Substitutions in a minibinder against a viral tRNA ligase phosphodiesterase domain

Target, a tRNA ligase phosphodiesterase domain-containing protein from unclassified Kyanoviridae (possibly one domain of it): MKGILWLALNSPTFPVECIYNPVQHLHVTLEYGVNYESCDFLIGRKVEVIAVANCWNDKVQALQVNLPPEYAAICNNVHPHMTISTADNVRPVESNNMLSGEYNELTVQIVMQTTVDFITLMK

Starting binder, 65 residues: MRRRPDRYTREEALELARDYARRFQEAVERDPNMRAEIRFYESPEYVEIEVETNDSMIIVRYPLR

Structure prediction before any mutation:
Amino acid sequence: MKGILWLALNSPTFPVECIYNPVQHLHVTLEYGVNYESCDFLIGRKVEVIAVANCWNDKVQALQVNLPPEYAAICNNVHPHMTISTADNVRPVESNNMLSGEYNELTVQIVMQTTVDFITLMK
Amino acid sequence: MRRRPDRYTREEALELARDYARRFQEAVERDPNMRAEIRFYESPEYVEIEVETNDSMIIVRYPLR
């Protein structure tokens, strides 16, 4: 069964103000298109994620994050991130281009306890 | 290029932490099924707020001057 392995944050608010429309399911993607059987032993683990920068362009706003080494090694994105808001009709993949956008290092330390989750890709 | 992290007076840090706590509390009150806790801590180095729900926690630390 194919799906998405990600770190989920289930909180009603976030301390960084959203520029655009708030994302409904806050998460950090580790792998897209992964077999459940290869990663099911990770599901439910608590993972500390540290936000280090607030990045945005005209389409999306995302936090750059630091992952613990074992999760950074799994993550297929060279720059792990959590999308927190999107402009109208913008797809989440747009966050992969945030390196060329506006950037502010965070002035506070933000530590998030996330949970490893698996999202099934339905045909 | 290395930048010094911003640091706050205690009064600034407490104001920011209380503002976030207020926004968190308001959001929690809109969802009758959500259980939550807010904790404040102070030390010579930080003002810290922890906001916790059933299945998540966010910790914000404001470094002091």
């Amino acid at each position: 069964m194919k799906g998405i392995l990600w770190l989920a944050l289930n909180s009603p608010t976030f301390p960084v103000e959203c520029i655009y429309n708030p994302v409904q399911h806050l998460h950090v993607t580790l792998e897209y298109g992964v077999n459940y059987e290869s990663c099911d032993f990770l599901i439910g683990r608590k993972v500390e994620v540290i936000a280090v920068a607030n990045c945005w362009n005209d389409k999306v706003q995302a936090l750059q994050v630091n992952l613990p080494p074992e999760y950074a090694a799994i993550c297929n994105n060279v720059h792990p991130h959590m999308t927190i808001s999107t402009a109208d009709n913008v797809r989440p993949v747009e966050s992969n281009n945030m390196l060329s956008g506006e950037y502010n290092e965070l002035t506070v330390q933000i530590v998030m306890q996330t949970t490893v989750d698996f999202i099934t890709l339905m045909k | 290029m290395r930048r010094r992290p911003d640091r706050y007076t205690r009064e600034e840090a407490l104001e920011l932490a209380r503002d976030y706590a207020r926004r968190f509390q308001e959001a929690v009150e809109r969802d009758p099924n959500m259980r939550a806790e807010i904790r404040f801590y102070e030390s010579p180095e930080y003002v810290e707020i922890e906001v916790e729900t059933n299945d998540s926690m966010i910790i914000v630390r404001y470094p002091l001057r």

The site comprises a target loop from Leu9 to Pro15 and a strand surface running from Glu105 to Thr115, with Lys46 and Glu48 alongside. At the start, the binder's third strand pairs with the target, its residues 57, 59 and 61 making backbone hydrogen bonds to target Gln113, Val111 and Gln109. The binder's first helix lies against the target loop.

All structures and outcomes here are computed predictions, untested by experiment. Each variant is built from and compared with the working design, the best one up to that point.

Variant 1. Note on Y8V with R61Y: predicted binding goes down sharply. In the starting binder, Tyr8 hydrogen-bonds to target Thr107 and touches Val108, while Arg61 packs and hydrogen-bonds against target Gln109. Valine lacks tyrosine's reach and hydroxyl, and a rigid ring may substitute poorly for flexible arginine. The variant has no reliably modelled placement, so its contacts cannot show which change matters.

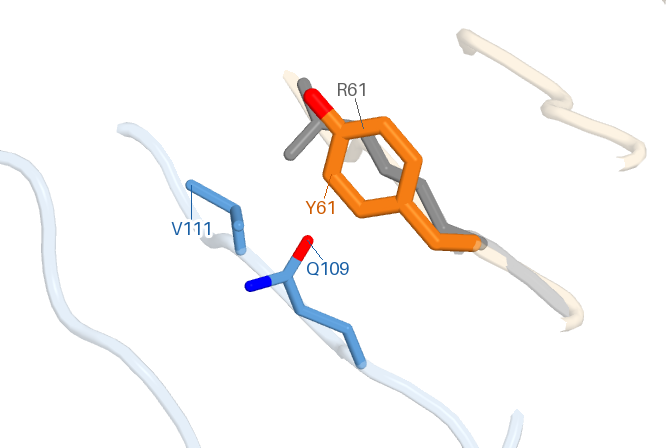
R61Y near target Gln109 and Val111, overlaid on the earlier pose, with the old side chain gray, the new one orange and target residues blue. Each close-up shows one of several predicted models, with close polar atoms joined by dashes; the text goes by what most predictions agree on, which may be fewer bonds.

Variant 2. What happens to predicted binding with M1G and M57R is that it goes up. Binder position 1 makes no lasting contact as either residue. On the third strand, Arg57 keeps methionine's backbone bond to target Gln113 and adds side-chain packing against it, plausibly because a long, polar-tipped chain suits this neighbor. Binder Tyr20 gains a hydrogen bond to target Thr13, although others to Asn10 and Thr107 disappear. Both substitutions enter the working design.

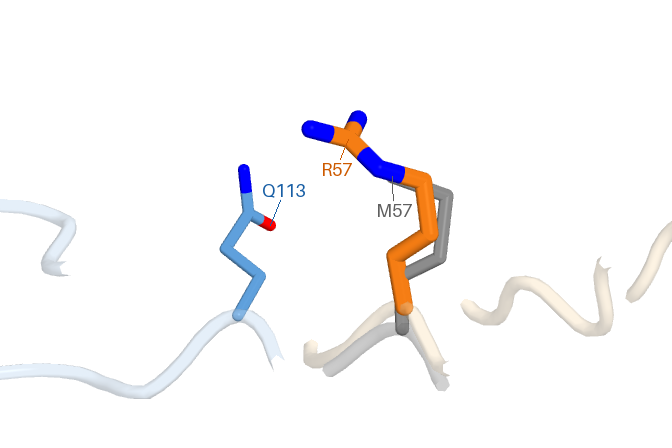
M57R beside target Gln113.

Variant 3. The F24L, Y62I variant shows much poorer predicted binding. Phe24, on the binder helix, covers target Pro12 and Thr13, whereas leucine reaches only Thr13. On the strand, Ile62 loses the contact that tyrosine makes with target Val108. Aromatic rings stack well on proline and offer broad nonpolar faces, so either loss could contribute.

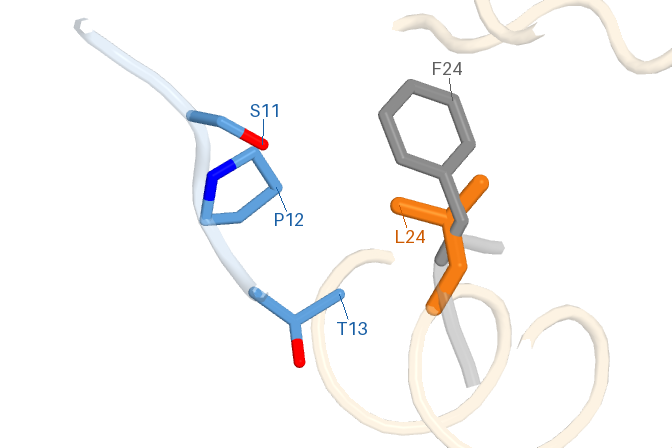
F24L with target Ser11, Pro12 and Thr13.

Variant 4. Predicted affinity with Y20I and M34V declines from that of the working design. Binder Tyr20 hydrogen-bonds to target Thr13 and rests on Phe14 and Pro15, but isoleucine retains only Pro15. Binder loop residue 34 touches target Pro12 before and after. Reduced coverage at position 20 is the likelier cause, and new contacts from binder Arg23 to target Pro15 apparently do not compensate.

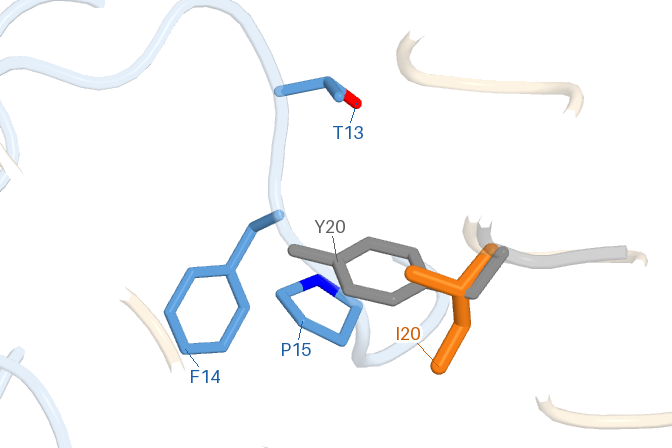
Y20I with target Thr13, Phe14 and Pro15.

Variant 5. Taken as a pair, P5G and E29A appear to favor binding in the prediction. Binder loop residue 5 only grazes target Thr107 in both forms, and helix residue 29 makes no stable target contact. Elsewhere, binder Val60 gains packing on target Ile110, while Tyr8 loses its packing and Phe24 leaves target Thr13. Glycine loosens a backbone and alanine favors a helix, but the contacts do not explain the gain. Both substitutions are carried forward.

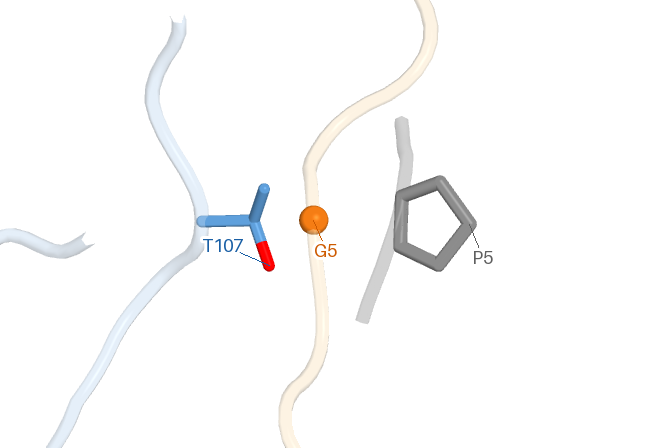
P5G near target Thr107.

Variant 6. Relative to the working design, D6G with E48I is predicted to bind about the same. Binder loop residue 6 goes from no stable contact to brushing target Thr107, and binder residue 48, on the second strand, stays off the interface. The hydrogen bond from binder Tyr20 to target Thr13 disappears without evident cost, a hint that it is dispensable. Neither substitution is kept.

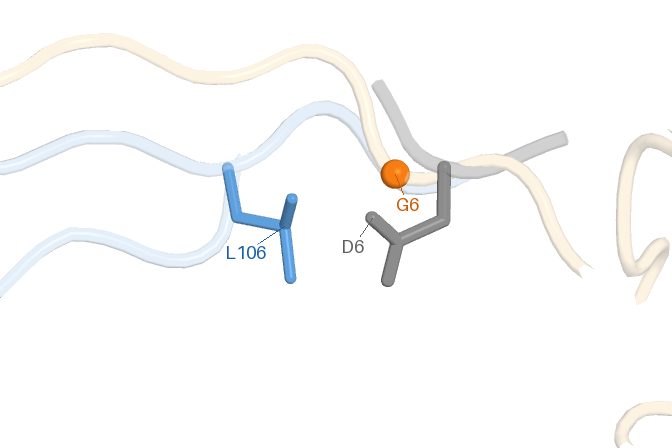
D6G near target Leu106.

Variant 7. Note on Y20S with D55N: modelled binding falls steeply. Binder Tyr20 spans target Thr13, Phe14 and Pro15, while serine scarcely reaches Pro15. Asn55, in the loop before the binder's third strand, packs on target Asn10, which aspartate only skims. The lost ring surface probably outweighs this addition, and serine's hydroxyl is too close to the helix to stand in for tyrosine's.

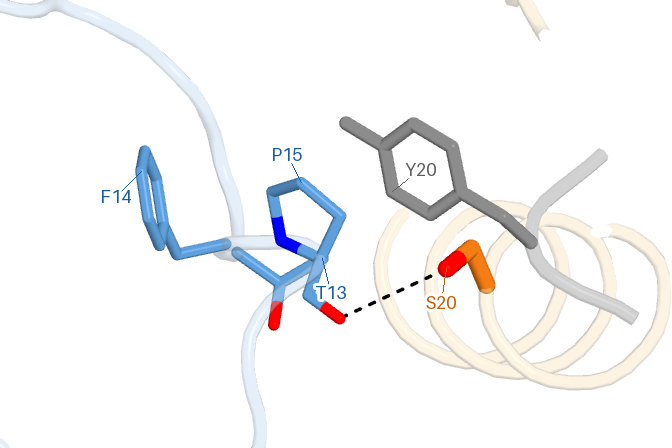
Y20S with target Thr13, Phe14 and Pro15.

Variant 8. With F24Y and I59N, what happens to predicted binding is that it drops a long way. Binder Phe24 normally packs on target Pro12, and Ile59 pairs through its backbone with target Val111. No dependable complex emerges to show the new contacts. The added hydroxyl may be hard to accommodate, or asparagine, a poorer strand former than isoleucine, may unsettle the pairing.

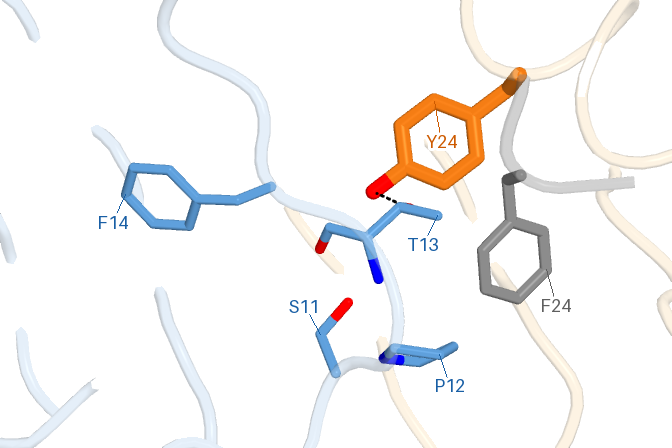
F24Y with target Ser11, Pro12, Thr13 and Phe14.

Variant 9. The V60M, R61D variant shows far poorer computed binding. In the working design, Val60 sits against target Pro15 and Ile110, and Arg61 pairs with and packs on target Gln109. The variant's position on the target is unresolved. Aspartate is short, oppositely charged and ill suited to strands, while methionine gives up valine's strand-favoring branch, so both could weaken this segment.

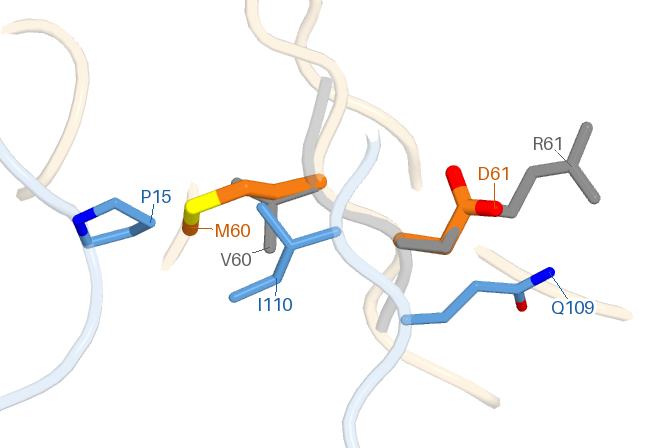
V60M and R61D, overlaid on the earlier pose, with target Pro15, Gln109 and Ile110.

Variant 10. For R3K with D55A, expected affinity declines from that of the working design. Near the binder's N terminus, Lys3 packs on target Glu105, which arginine only brushes. Residue 55 remains at the fringe of target Asn10 and Lys46. These contacts do not account for the decline, though aspartate may help shape the binder's loop in a way alanine cannot.

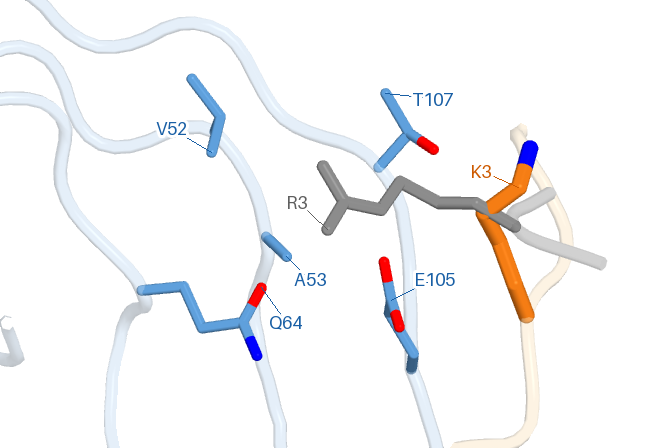
R3K with target Glu105, Thr107 and Gln64.

Variant 11. Taken together, R4H and V28L appear to disfavor modelled binding. Binder loop residue 4 stays marginal, losing a faint contact with target Glu105. On the helix, Val28 grazes target Pro12 and leucine has no persistent contact. Binder Thr53 and Ile58 also lose their packing on target Pro12 and Ser11, so the larger leucine may disturb the fit around that loop indirectly.

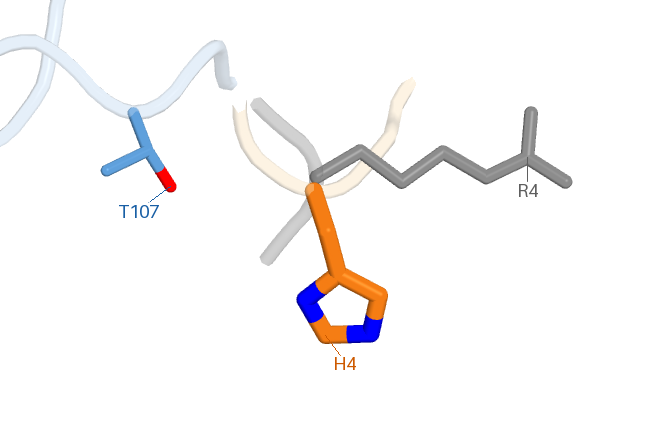
R4H near target Thr107.

Variant 12. Relative to the working design, A27M with D55V is predicted to bind much worse. Ala27 on the binder helix packs directly on target Pro12, and Asp55 lies at the edge of the site. The model finds no convincing arrangement for the variant. Methionine may crowd a space that fits a methyl group, and branched valine may suit the loop less well than aspartate.

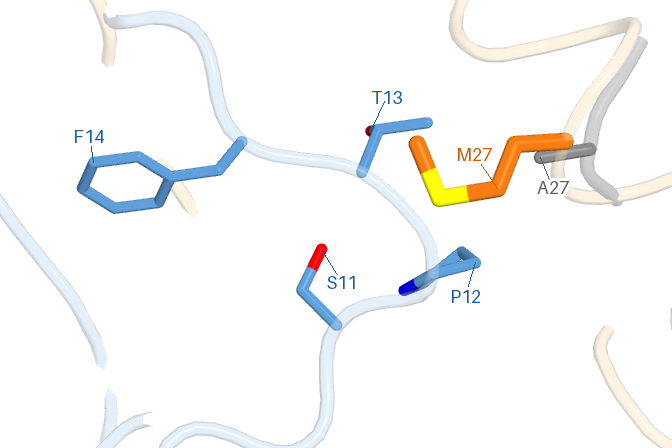
A27M, overlaid on the earlier pose, with target Ser11, Pro12, Thr13 and Phe14.

Variant 13. Note on D55R with S56I: predicted binding goes down markedly. Binder Arg55 remains peripheral, but brings a positive charge near target Lys46. Ser56, at the start of the third strand, hydrogen-bonds to the backbone of target Asn10. Isoleucine packs on target Leu9, Asn10 and Ser11 but cannot make that bond, and binder Thr53 and Ile58 lose contacts with the same loop. Added bulk seems a poor exchange for a well-placed hydroxyl.

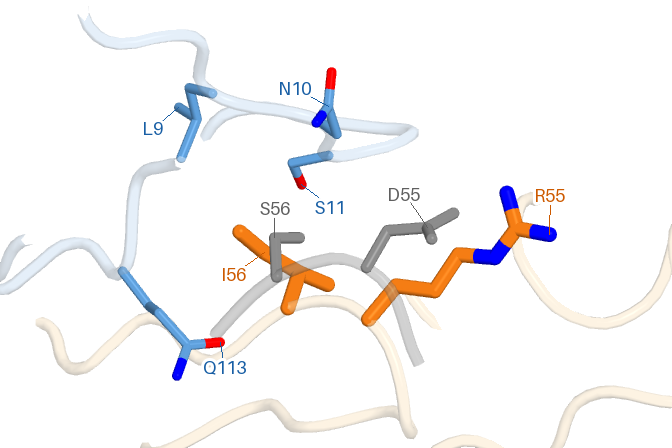
S56I and D55R with target Leu9, Asn10, Ser11 and Gln113.

Variant 14. What happens with S56T and V60F is that computed binding goes down. Binder Thr56 packs on target Asn10 and Ser11, but its hydrogen bond goes to the backbone of Gln113 instead of Asn10. Phe60 touches the same target Pro15 and Ile110 as valine. Binder Tyr20, Arg23 and Thr53 all lose interactions with the target loop, suggesting that one or both larger side chains disturb the fit.

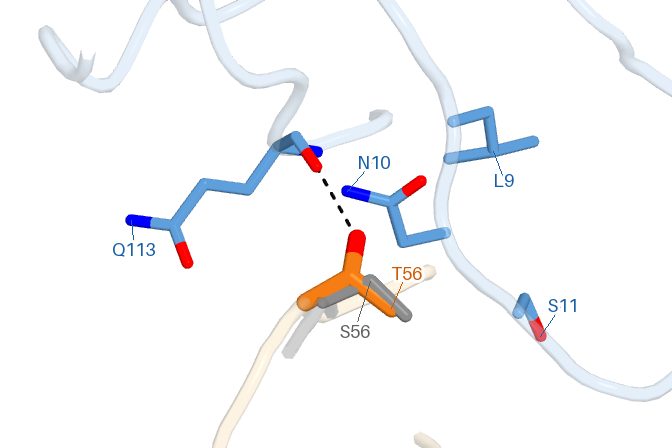
S56T with target Leu9, Asn10, Ser11 and Gln113.

Variant 15. The Y20A, S56I variant shows much weaker predicted binding. Binder Ala20 retains only target Pro15 of the three residues under tyrosine, and Ile56 again exchanges the bond to target Asn10 for packing. The binder shifts, with Asp6 and Tyr8 picking up contacts along target Leu106 to Val108. These apparently cannot replace the weakened hold on the target loop.

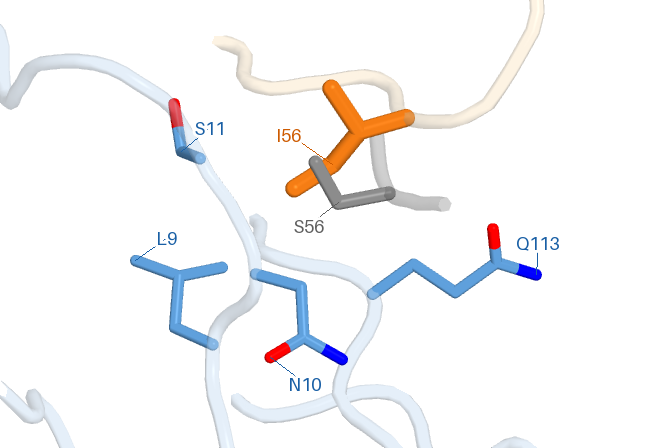
S56I with target Leu9, Asn10, Ser11 and Gln113.

Variant 16. Predicted affinity with R3K and Y20F shows no real departure from the working design. Binder Phe20 loses the hydrogen bond to target Thr13 but keeps the packing on Thr13, Phe14 and Pro15. Set beside the isoleucine, serine and alanine variants, this suggests that the ring matters more than the hydroxyl. Binder Lys3 again packs on target Glu105, and its apparent tolerance here points toward D55A as the cause in variant 10. The working design is unchanged.

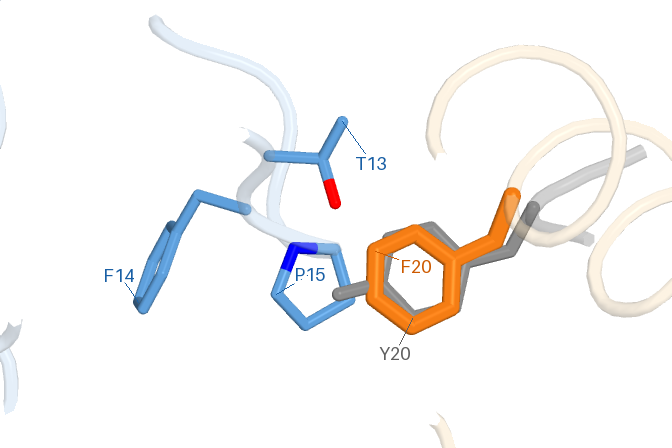
Y20F with target Thr13, Phe14 and Pro15.

Variant 17. Taken as a pair, R3F and V60M appear to disfavor predicted binding. Binder Phe3 packs on target Asn104, replacing arginine's slight contacts with Glu105 and Thr107. Met60 adds target Val108 to valine's partners, Pro15 and Ile110, and binder Tyr8, Arg61 and Tyr62 also gain interactions. The contacts therefore leave the decline unexplained. A lost positive charge near target Glu105 and a more flexible residue in the strand are both possible costs.

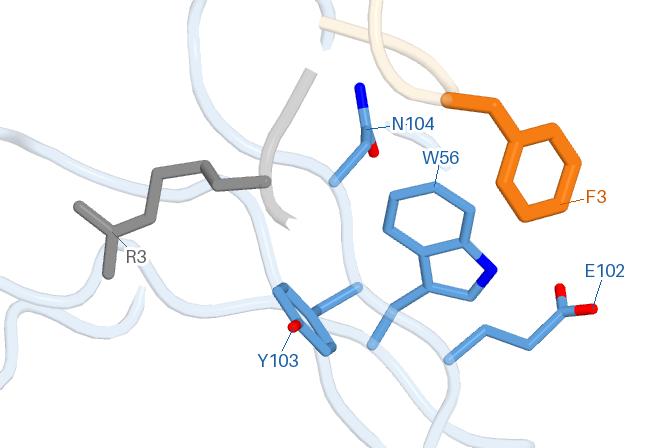
R3F with target Trp56, Glu102, Tyr103 and Asn104, the old binder overlaid on the new pose.

Variant 18. Relative to the working design, R3Q with R61E is expected to bind far worse. Binder Arg3 is only marginally involved, whereas Arg61 lies against target Gln109 within the paired strand. No trustworthy pose is obtained. Variants with tyrosine, aspartate and glutamate at position 61 all share this result, which suggests a preference for arginine's long, basic side chain, although each carries a second substitution.

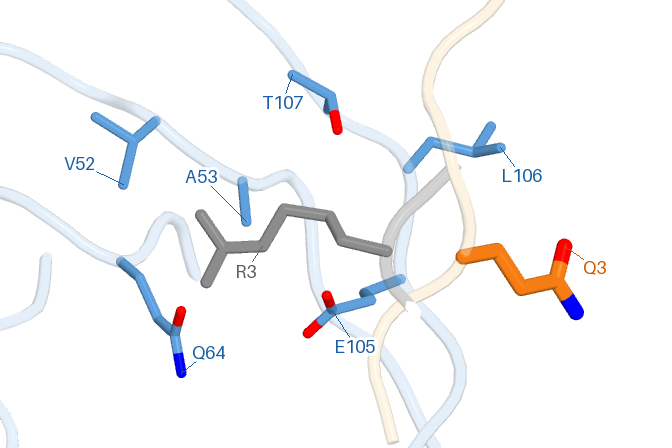
R3Q, overlaid on the earlier pose, with target Glu105, Leu106 and Thr107.

The best design overall is variant 5, which carries M1G, P5G, E29A and M57R. It is predicted to bind far better than the starting binder, and its interface is modelled with confidence.

Final sequence: GRRRGDRYTREEALELARDYARRFQEAVARDPNMRAEIRFYESPEYVEIEVETNDSRIIVRYPLR

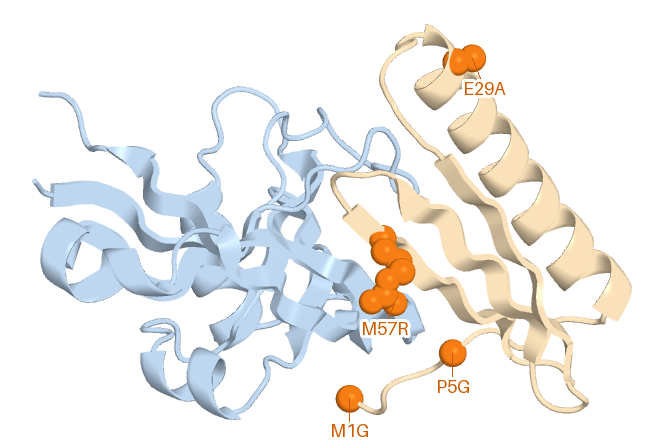
The final complex, with the target pale blue, the binder pale orange and side chains that differ from the start as orange spheres.

The predictions favor a binder that pairs with the target's strand while covering the neighboring loop. Because every variant changes two residues, the preferences at single positions are inferences. On the binder strand, positions 57, 59 and 61 supply the backbone bonds. Arginine suits 57, where it forms a salt bridge with target Glu48 in the final model, and 61, where it lies along target Gln109. Between them, branched nonpolar residues are favored: Ile58 against target Leu9, Ser11 and Pro15, Ile59 opposite Val111, and compact Val60 against Pro15 and Ile110.

Over the target loop, the predictions favor an aromatic ring at binder position 20, either tyrosine or phenylalanine, with Phe24, a small Ala27 and Thr53 gathered around target Pro12. Binder Ser56 and Arg23 add hydrogen bonds to the backbone of target Asn10 and Phe14. Changes to avoid, on this computed evidence, are removing the rings at 20 or 24, enlarging 27, 56 or 60, placing asparagine at 59, and replacing Arg61 or Asp55. Extra contacts from the binder's N-terminal loop bring no consistent predicted benefit.